A lone tyrosine sits among leucines, phenylalanines and charged side chains at a site formed by helices and a long loop. The target bearing it is a phage tail assembly chaperone from Xanthobacter.

Target sequence: MRLLNEETTLKLDGFTVRLRPSLRCALAIAEEHGPEPADFCGKLFKGHLGIVADLFAYGIEDGEQRARALAWLTGSGPLRKRMEAVSLPLYRFTLRLAGADPDARASTSREPSRPVAFNKALAELFGFATGILHWSPDAAWRATPHEIAQAMRVWRKAQPGYEPNDDERAEAALSNTFDRQAFETLKNMTA

The starting design, a 64-residue minibinder: MIKKMTRKEMIKLLEILMVLLHRLKKEVDENGGASKEELEKTFKIYMEALNEYWNRFIRSEILN

Modelled complex:
Amino acid sequence: MRLLNEETTLKLDGFTVRLRPSLRCALAIAEEHGPEPADFCGKLFKGHLGIVADLFAYGIEDGEQRARALAWLTGSGPLRKRMEAVSLPLYRFTLRLAGADPDARASTSREPSRPVAFNKALAELFGFATGILHWSPDAAWRATPHEIAQAMRVWRKAQPGYEPNDDERAEAALSNTFDRQAFETLKNMTA
Amino acid sequence: MIKKMTRKEMIKLLEILMVLLHRLKKEVDENGGASKEELEKTFKIYMEALNEYWNRFIRSEILN
């Protein structure tokens, strides 16, 4: 059923919750705290309680886990420590809302796209899933932006006249150098 | 340099930057603002990388 594990697991005072970066969650966050990933990531960085509550409300699909997480968030005790405990996992979760590939081996496009607001692009993903791929609306809402983008890639490869782009060929050739380059960049930044 | 990175490289960079941001924010909170300038600089780099990732690798796929 699930091709990639995009879920984020949080451990909250002896219980565990799972967040799924669904299209429904991404659009809700963008509408309430966006419109761009930089906007809602900035709110999260500043410790905005409302975005964390919304990430729990829209990201946790299990109703019991969701209720416990929201109660934990609004409970008594030092708020700063609770926010600190979840900040890193939630930063990672917001990457997934923006469509980040949990398997960093996926190919990429080099062509700049037209400027399109993040929430409008998410709506177009929904339209592609339901109108072109013929998924039910429920399946499309529960899918992640990455899952739909991957399905679009496969669908395009199956179309008449498809030709692999330069990024797809280059990514296969460069996959081994990424870890070294990223490591050297980090060393220069963290020295 | 960010503009030349592959999707895989960008995701790894973003993950590294998240760890750095977490450590820097704790240091600033605990030391009363020491290294605040470094935190803001690192945050701007993270935001630039996130926007570049979205624009180059997700938004472009939707439009192509």

Every structure and binding effect described here is computed, not measured. Substitutions are always in the binder, and each candidate is made from and compared with the working design, the best so far.

What would you expect Arg7→Ser/Arg59→Asn/Glu61→Val/Asn64→Gly to do to binding, if anything?

Result: It is predicted to strengthen binding greatly, and becomes the working design. The start has no reliable pose, whereas now Ser7, in the first helix, pairs its backbone with that of target Ser107. In the second helix, Asn59 hydrogen-bonds to the backbone of target Arg114, and Val61 nestles against target Leu125, Ala149 and Met152. Terminal Gly64 only grazes target Arg156. That nonpolar patch plausibly suits valine better than glutamate, but no substitution is tested alone.

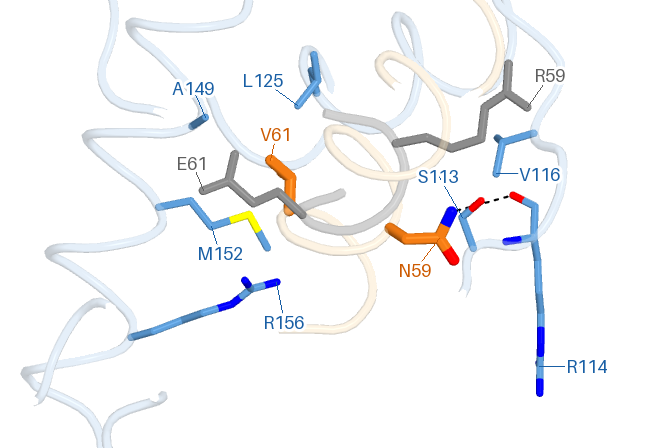
Arg59→Asn/Glu61→Val near target Arg114, Leu125 and Met152, with old side chains gray, new ones orange and target residues blue. The close-ups each come from a single predicted structure, whose polar contacts are dashed; some don't hold up in repeat predictions, and the text doesn't count them.

A quick check on His22→Glu/Arg56→Ser: gain, loss, or wash?

Result: A large predicted loss. In the first helix, Glu22 keeps histidine's hydrogen bond to target Ser87 but gives up its packing on Leu88. Position 56, in the second helix, only skims the target's loop either way. Elsewhere, binder Lys4 and Glu9 lose their links to target Arg110. Burying less nonpolar surface may hurt, though either substitution could be responsible.

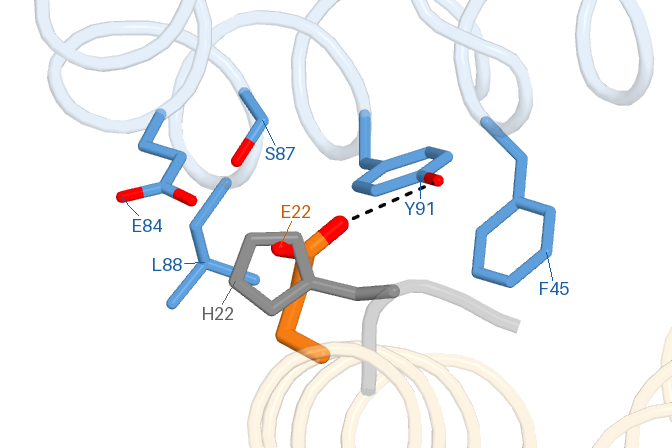
His22→Glu near target Glu84, Ser87 and Leu88.

Is binding preserved, improved, or reduced following Val19→Phe/Asn55→Asp?

Result: Reduced, in the prediction. Phe19, in the first helix, rests on target Leu88, which valine hardly reaches. In the second helix, however, Asp55 loses asparagine's hydrogen bond to the backbone of target Val116. Aspartate lacks the amide donor, which may cost more than the new packing repays.

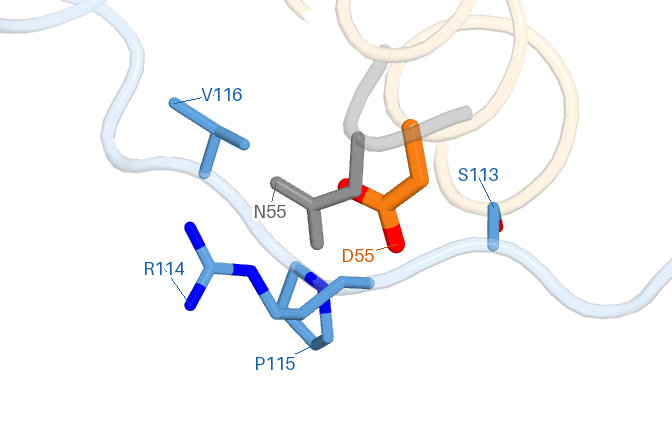
Asn55→Asp beside target Ser113, Arg114, Pro115 and Val116.

In your view, does Trp54→Val make the binder stick better?

Result: Yes, predicted binding improves, and the substitution is kept. Tryptophan at this second-helix position lies against target Ala98, Phe118 and Ala121, while valine meets target Pro37. The pose shifts, bringing binder Val19 onto target Leu88 and binder Met47 onto target Cys41, at the expense of contacts with target Thr108 and Arg110. The smaller side chain seems to let the binder settle against the target's helices.

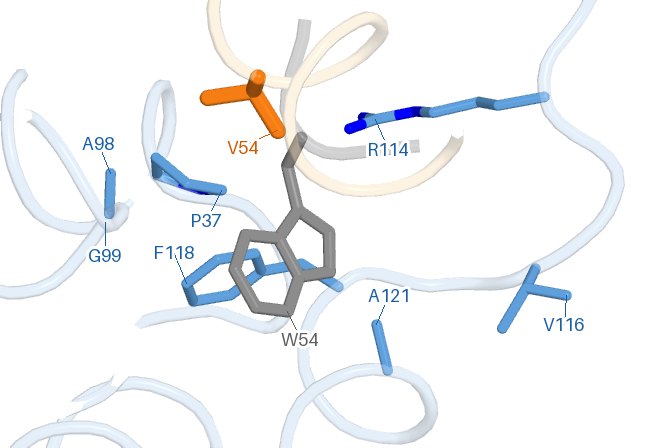
Trp54→Val among target Pro37, Ala98, Phe118 and Ala121.

How would you expect Lys25→His/Val54→Leu to affect binding?

Result: It is predicted to weaken binding sharply. In the first helix, Lys25 scarcely reaches target Phe45, whereas His25 packs there and hydrogen-bonds to its backbone. Leu54 keeps target Pro37 and adds Ala98 and Phe118. These added contacts do not explain the decline, a reminder that touching more need not mean fitting better.

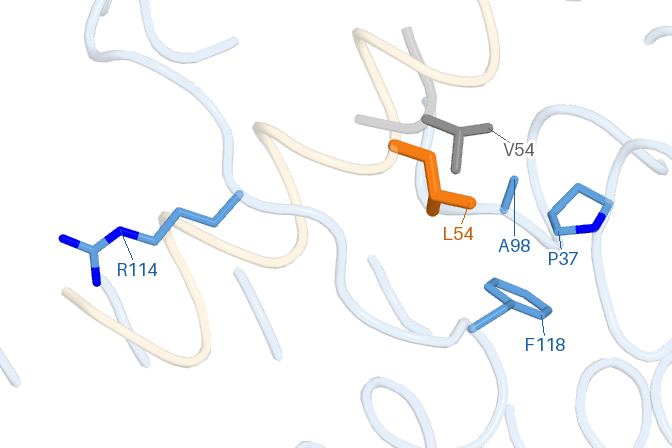
Val54→Leu near target Pro37, Ala98 and Phe118.

Gain, loss, or wash for Ile11→Lys/Leu17→Met/Leu39→Val/Phe43→Leu?

Result: A predicted wash, so the working design stands. The pose shifts, and in the first helix Lys11 trades target Ala100 and Asp101 for Pro102, while position 17 goes from a marginal contact to no steady one. In the second helix, Val39 and Leu43 both still cover target Phe45, although position 43 leaves target Gly42. That ring apparently accepts somewhat smaller nonpolar partners.

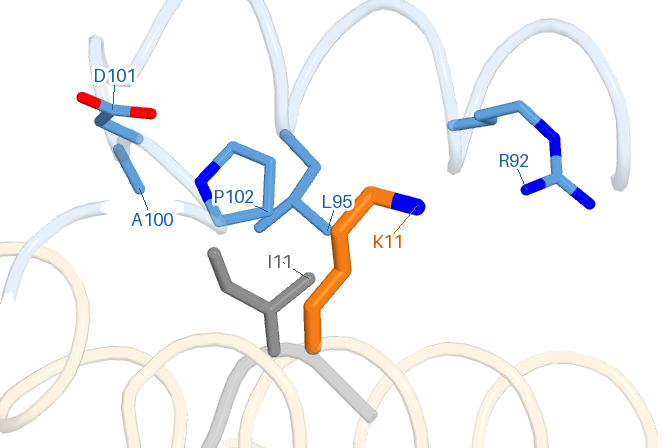
Ile11→Lys near target Ala100, Asp101 and Pro102.

Does Ser7→Gln leave binding preserved, improved, or reduced?

Result: Computed binding is reduced. In the working design, Ser7 lightly brushes the target's loop from Ala104 to Ser107. Glutamine finds no lasting partner, and binder Met47 comes off target Cys41. A short side chain may fit more easily beside this loop, though such faint contacts make that tentative.

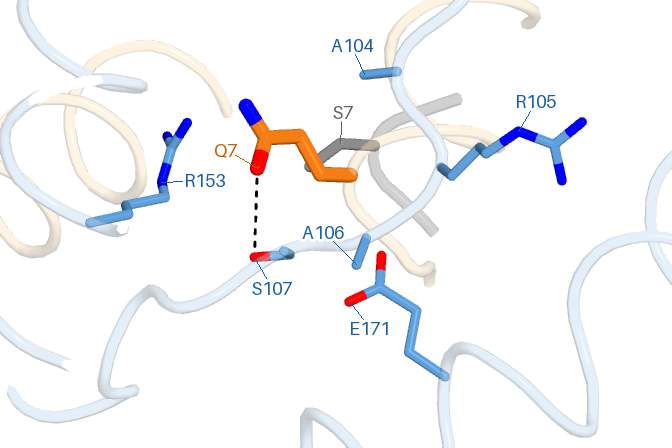
Ser7→Gln beside target Ala104, Arg105, Ala106 and Ser107.

Would you say Ile16→Leu/Val61→Phe makes the binder hold on better?

Result: No, predicted binding stays roughly where it is, and the pair is set aside. Position 16, in the first helix, touches target Leu186 either way. Phe61 keeps valine's contacts with target Leu125 and Arg156 and extends to Ala121, Ala149 and Met152, while binder Ile11 loses target Asp101. Valine may already be large enough for this patch.

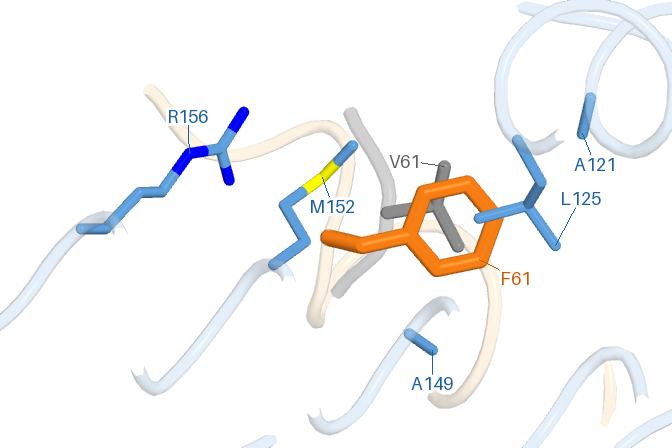
Val61→Phe among target Ala121, Leu125, Ala149 and Met152.

What do you expect from Met5→Ile/Phe43→Gly/Val54→Leu/Asn59→Arg?

Result: Much weaker predicted binding, with no dependable pose left to inspect. Beforehand, Met5 in the opening loop has no steady partner, Phe43 covers target Gly42 and Phe45, Val54 meets target Pro37, and Asn59 skims the target's loop. Glycine removes a packing side chain and tends to destabilize helices, so it is a suspect. So is Leu54, present again in a steep decline, and so is the return to the starting Arg59.

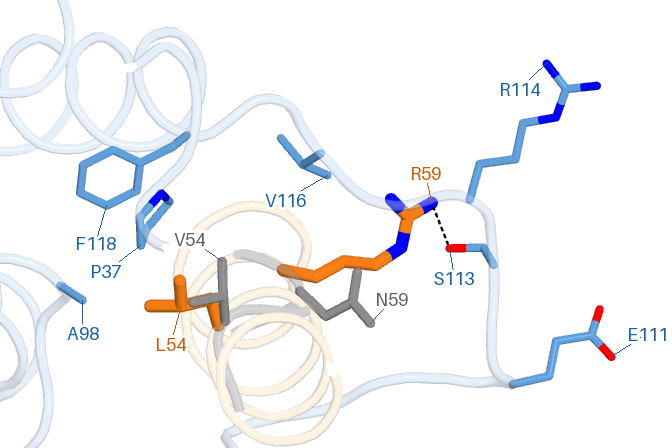
Asn59→Arg/Val54→Leu with target Pro37, Glu111, Arg114 and Phe118.

Is Arg56→Lys a gain, a loss, or a wash?

Result: A predicted loss. Arginine grazes target Ala106 and Ser107, and lysine grazes target Ser107, Thr108 and Ser109. Binder Ile11 also slips off target Asp101. The charge is unchanged, and these light contacts offer no clear reason for preferring arginine.

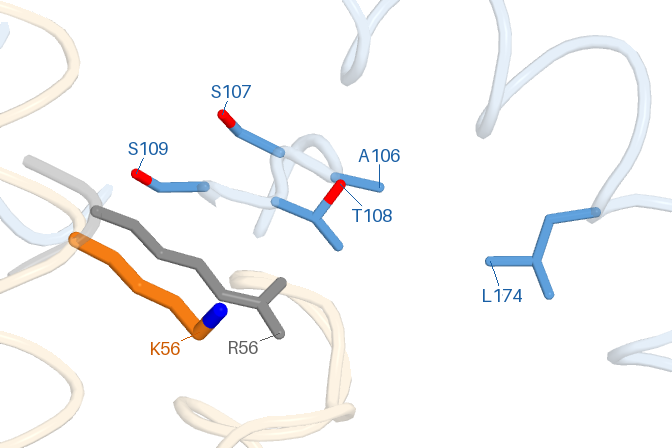
Arg56→Lys beside target Ala106, Ser107, Thr108 and Ser109.

After Ile11→Arg/Lys25→Phe, is binding preserved, improved, or reduced?

Result: Greatly reduced, as modelled. Arg11 leaves target Ala100 and Asp101 for Pro102 and comes close to target Arg96. Phe25 leans on target Phe45, which lysine only brushes, but binder Leu39 loses that ring. Repulsion between the arginines may contribute, although lysine at position 11 appears in a neutral candidate. Both candidates with a ring at position 25 fare badly, so crowding is another possibility.

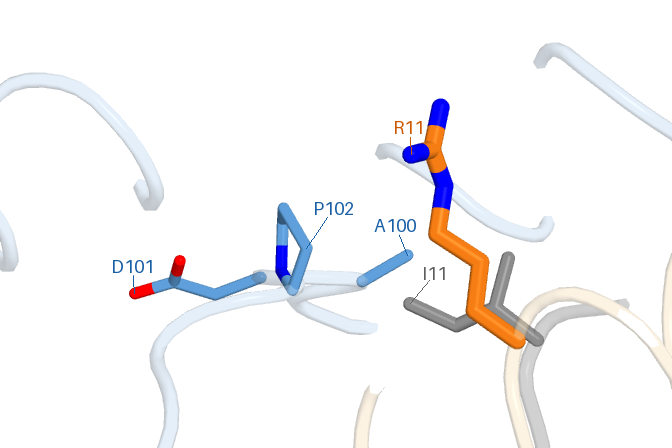
Ile11→Arg near target Ala100, Asp101 and Pro102.

Do you think Ile11→Tyr/Ile58→Val helps the binder stick?

Result: Yes, predicted binding improves, and both are carried forward. Tyr11 keeps target Ala100 and exchanges Asp101 for Leu95 and Pro102. Val58, in the second helix, retains isoleucine's contacts with target Arg114, Phe118 and Ala121. Binder Ser7 regains its backbone bond to target Ser107, and binder Glu15 forms a salt bridge with target Arg92. A broad, uncharged ring may suit this junction of helix and loop, but the credit belongs to the pair.

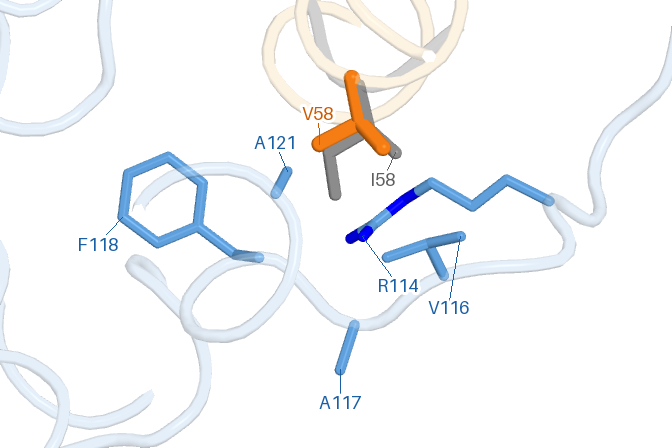
Ile58→Val near target Arg114, Phe118 and Ala121.

What, if anything, should His22→Val/Met47→Ser do to binding?

Result: It is predicted to strengthen binding, and both join the working design. Histidine touches target Glu84 and hydrogen-bonds to Ser87, whereas Val22 packs against target Ser87, Leu88 and Tyr91, the site's lone tyrosine. In the second helix, Ser47 largely gives up methionine's hold on target Ala38 and Cys41. Binder Phe43 now reaches that cysteine, and binder Leu21 and Tyr46 close around target Tyr91. Together, the smaller side chains may allow a snugger nonpolar fit.

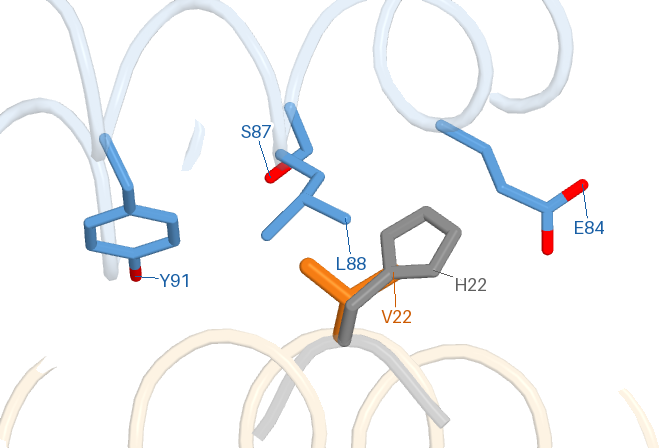
His22→Val among target Glu84, Ser87, Leu88 and Tyr91.

Your call on Lys8→Tyr/Phe57→Tyr: gain, loss, or wash?

Result: A computed loss. Tyr8, in the first helix, keeps target Ala104 and adds Arg105. In the second helix, Phe57 sits among target Ala98, Gly99, Phe118, Leu125 and Pro145. Tyr57 hydrogen-bonds to the backbone of target Pro145 and reaches Ala149, but leaves Ala98, Phe118 and Leu125. Satisfying the hydroxyl may pull the ring from its nonpolar seat, though Tyr8 could also matter.

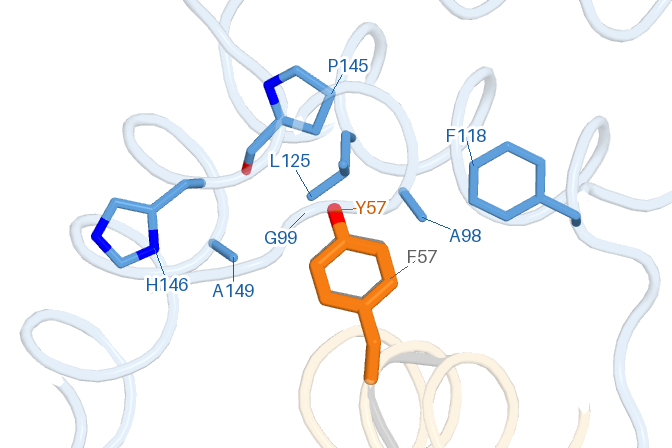
Phe57→Tyr among target Ala98, Phe118, Leu125 and Pro145.

With Leu21→Ile/Lys26→Ile, is binding preserved, improved, or reduced?

Result: Predicted binding is roughly preserved, and the working design stays. Both first-helix positions keep their partners, target Phe45 and Tyr91 for position 21 and target Glu84 for position 26. Binder Glu15 loses its salt bridge, but binder Glu30 escapes the like charge of target Glu84, so the effects may cancel.

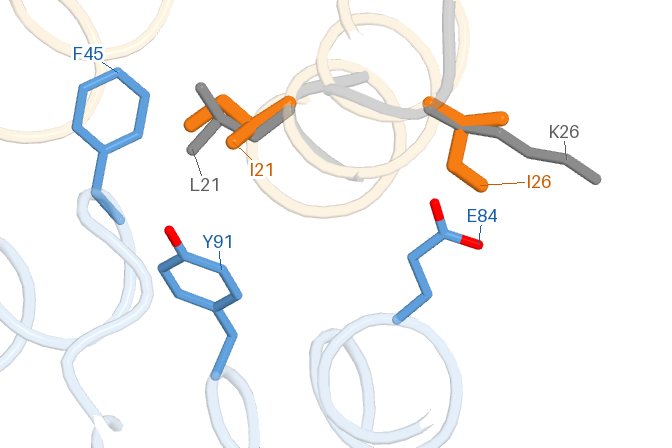
Leu21→Ile/Lys26→Ile near target Phe45, Glu84 and Tyr91.

The best design overall, predicted to bind far better than the start, carries Arg7→Ser/Ile11→Tyr/His22→Val/Met47→Ser/Trp54→Val/Ile58→Val/Arg59→Asn/Glu61→Val/Asn64→Gly.

Its sequence: MIKKMTSKEMYKLLEILMVLLVRLKKEVDENGGASKEELEKTFKIYSEALNEYVNRFVNSVILG

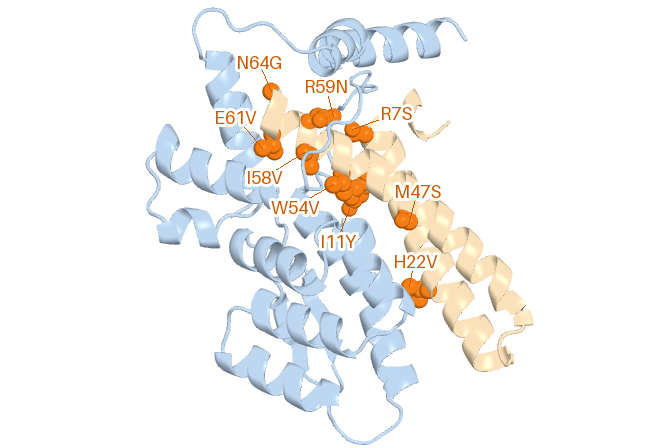
The final complex, with the target pale blue, the binder pale orange and side chains that differ from the start as orange spheres.

What, then, does this target want? The predictions favor a largely nonpolar face spread over both binder helices. On the first, Tyr11 spans target Leu95 and Pro102, while Met18, Leu21 and Val22 gather around target Tyr91. On the second, hydrophobic side chains at 39 and 43 cover target Phe45, and Phe57, with valines at 54, 58 and 61, fills the region around target Phe118 and Leu125. Beside the target's loop, the favored binder residues are Ser7, Asn55 and Arg56.

Single substitutions argue against tryptophan at binder position 54, glutamine at 7 and lysine at 56. Less certainly, combined ones argue against acids at 22, 55 and 61, arginine at 11, rings at 25, glycine at 43, leucine at 54 and tyrosine at 57. Extra contacts alone are a poor guide here, and the predictions often favor the more compact side chain.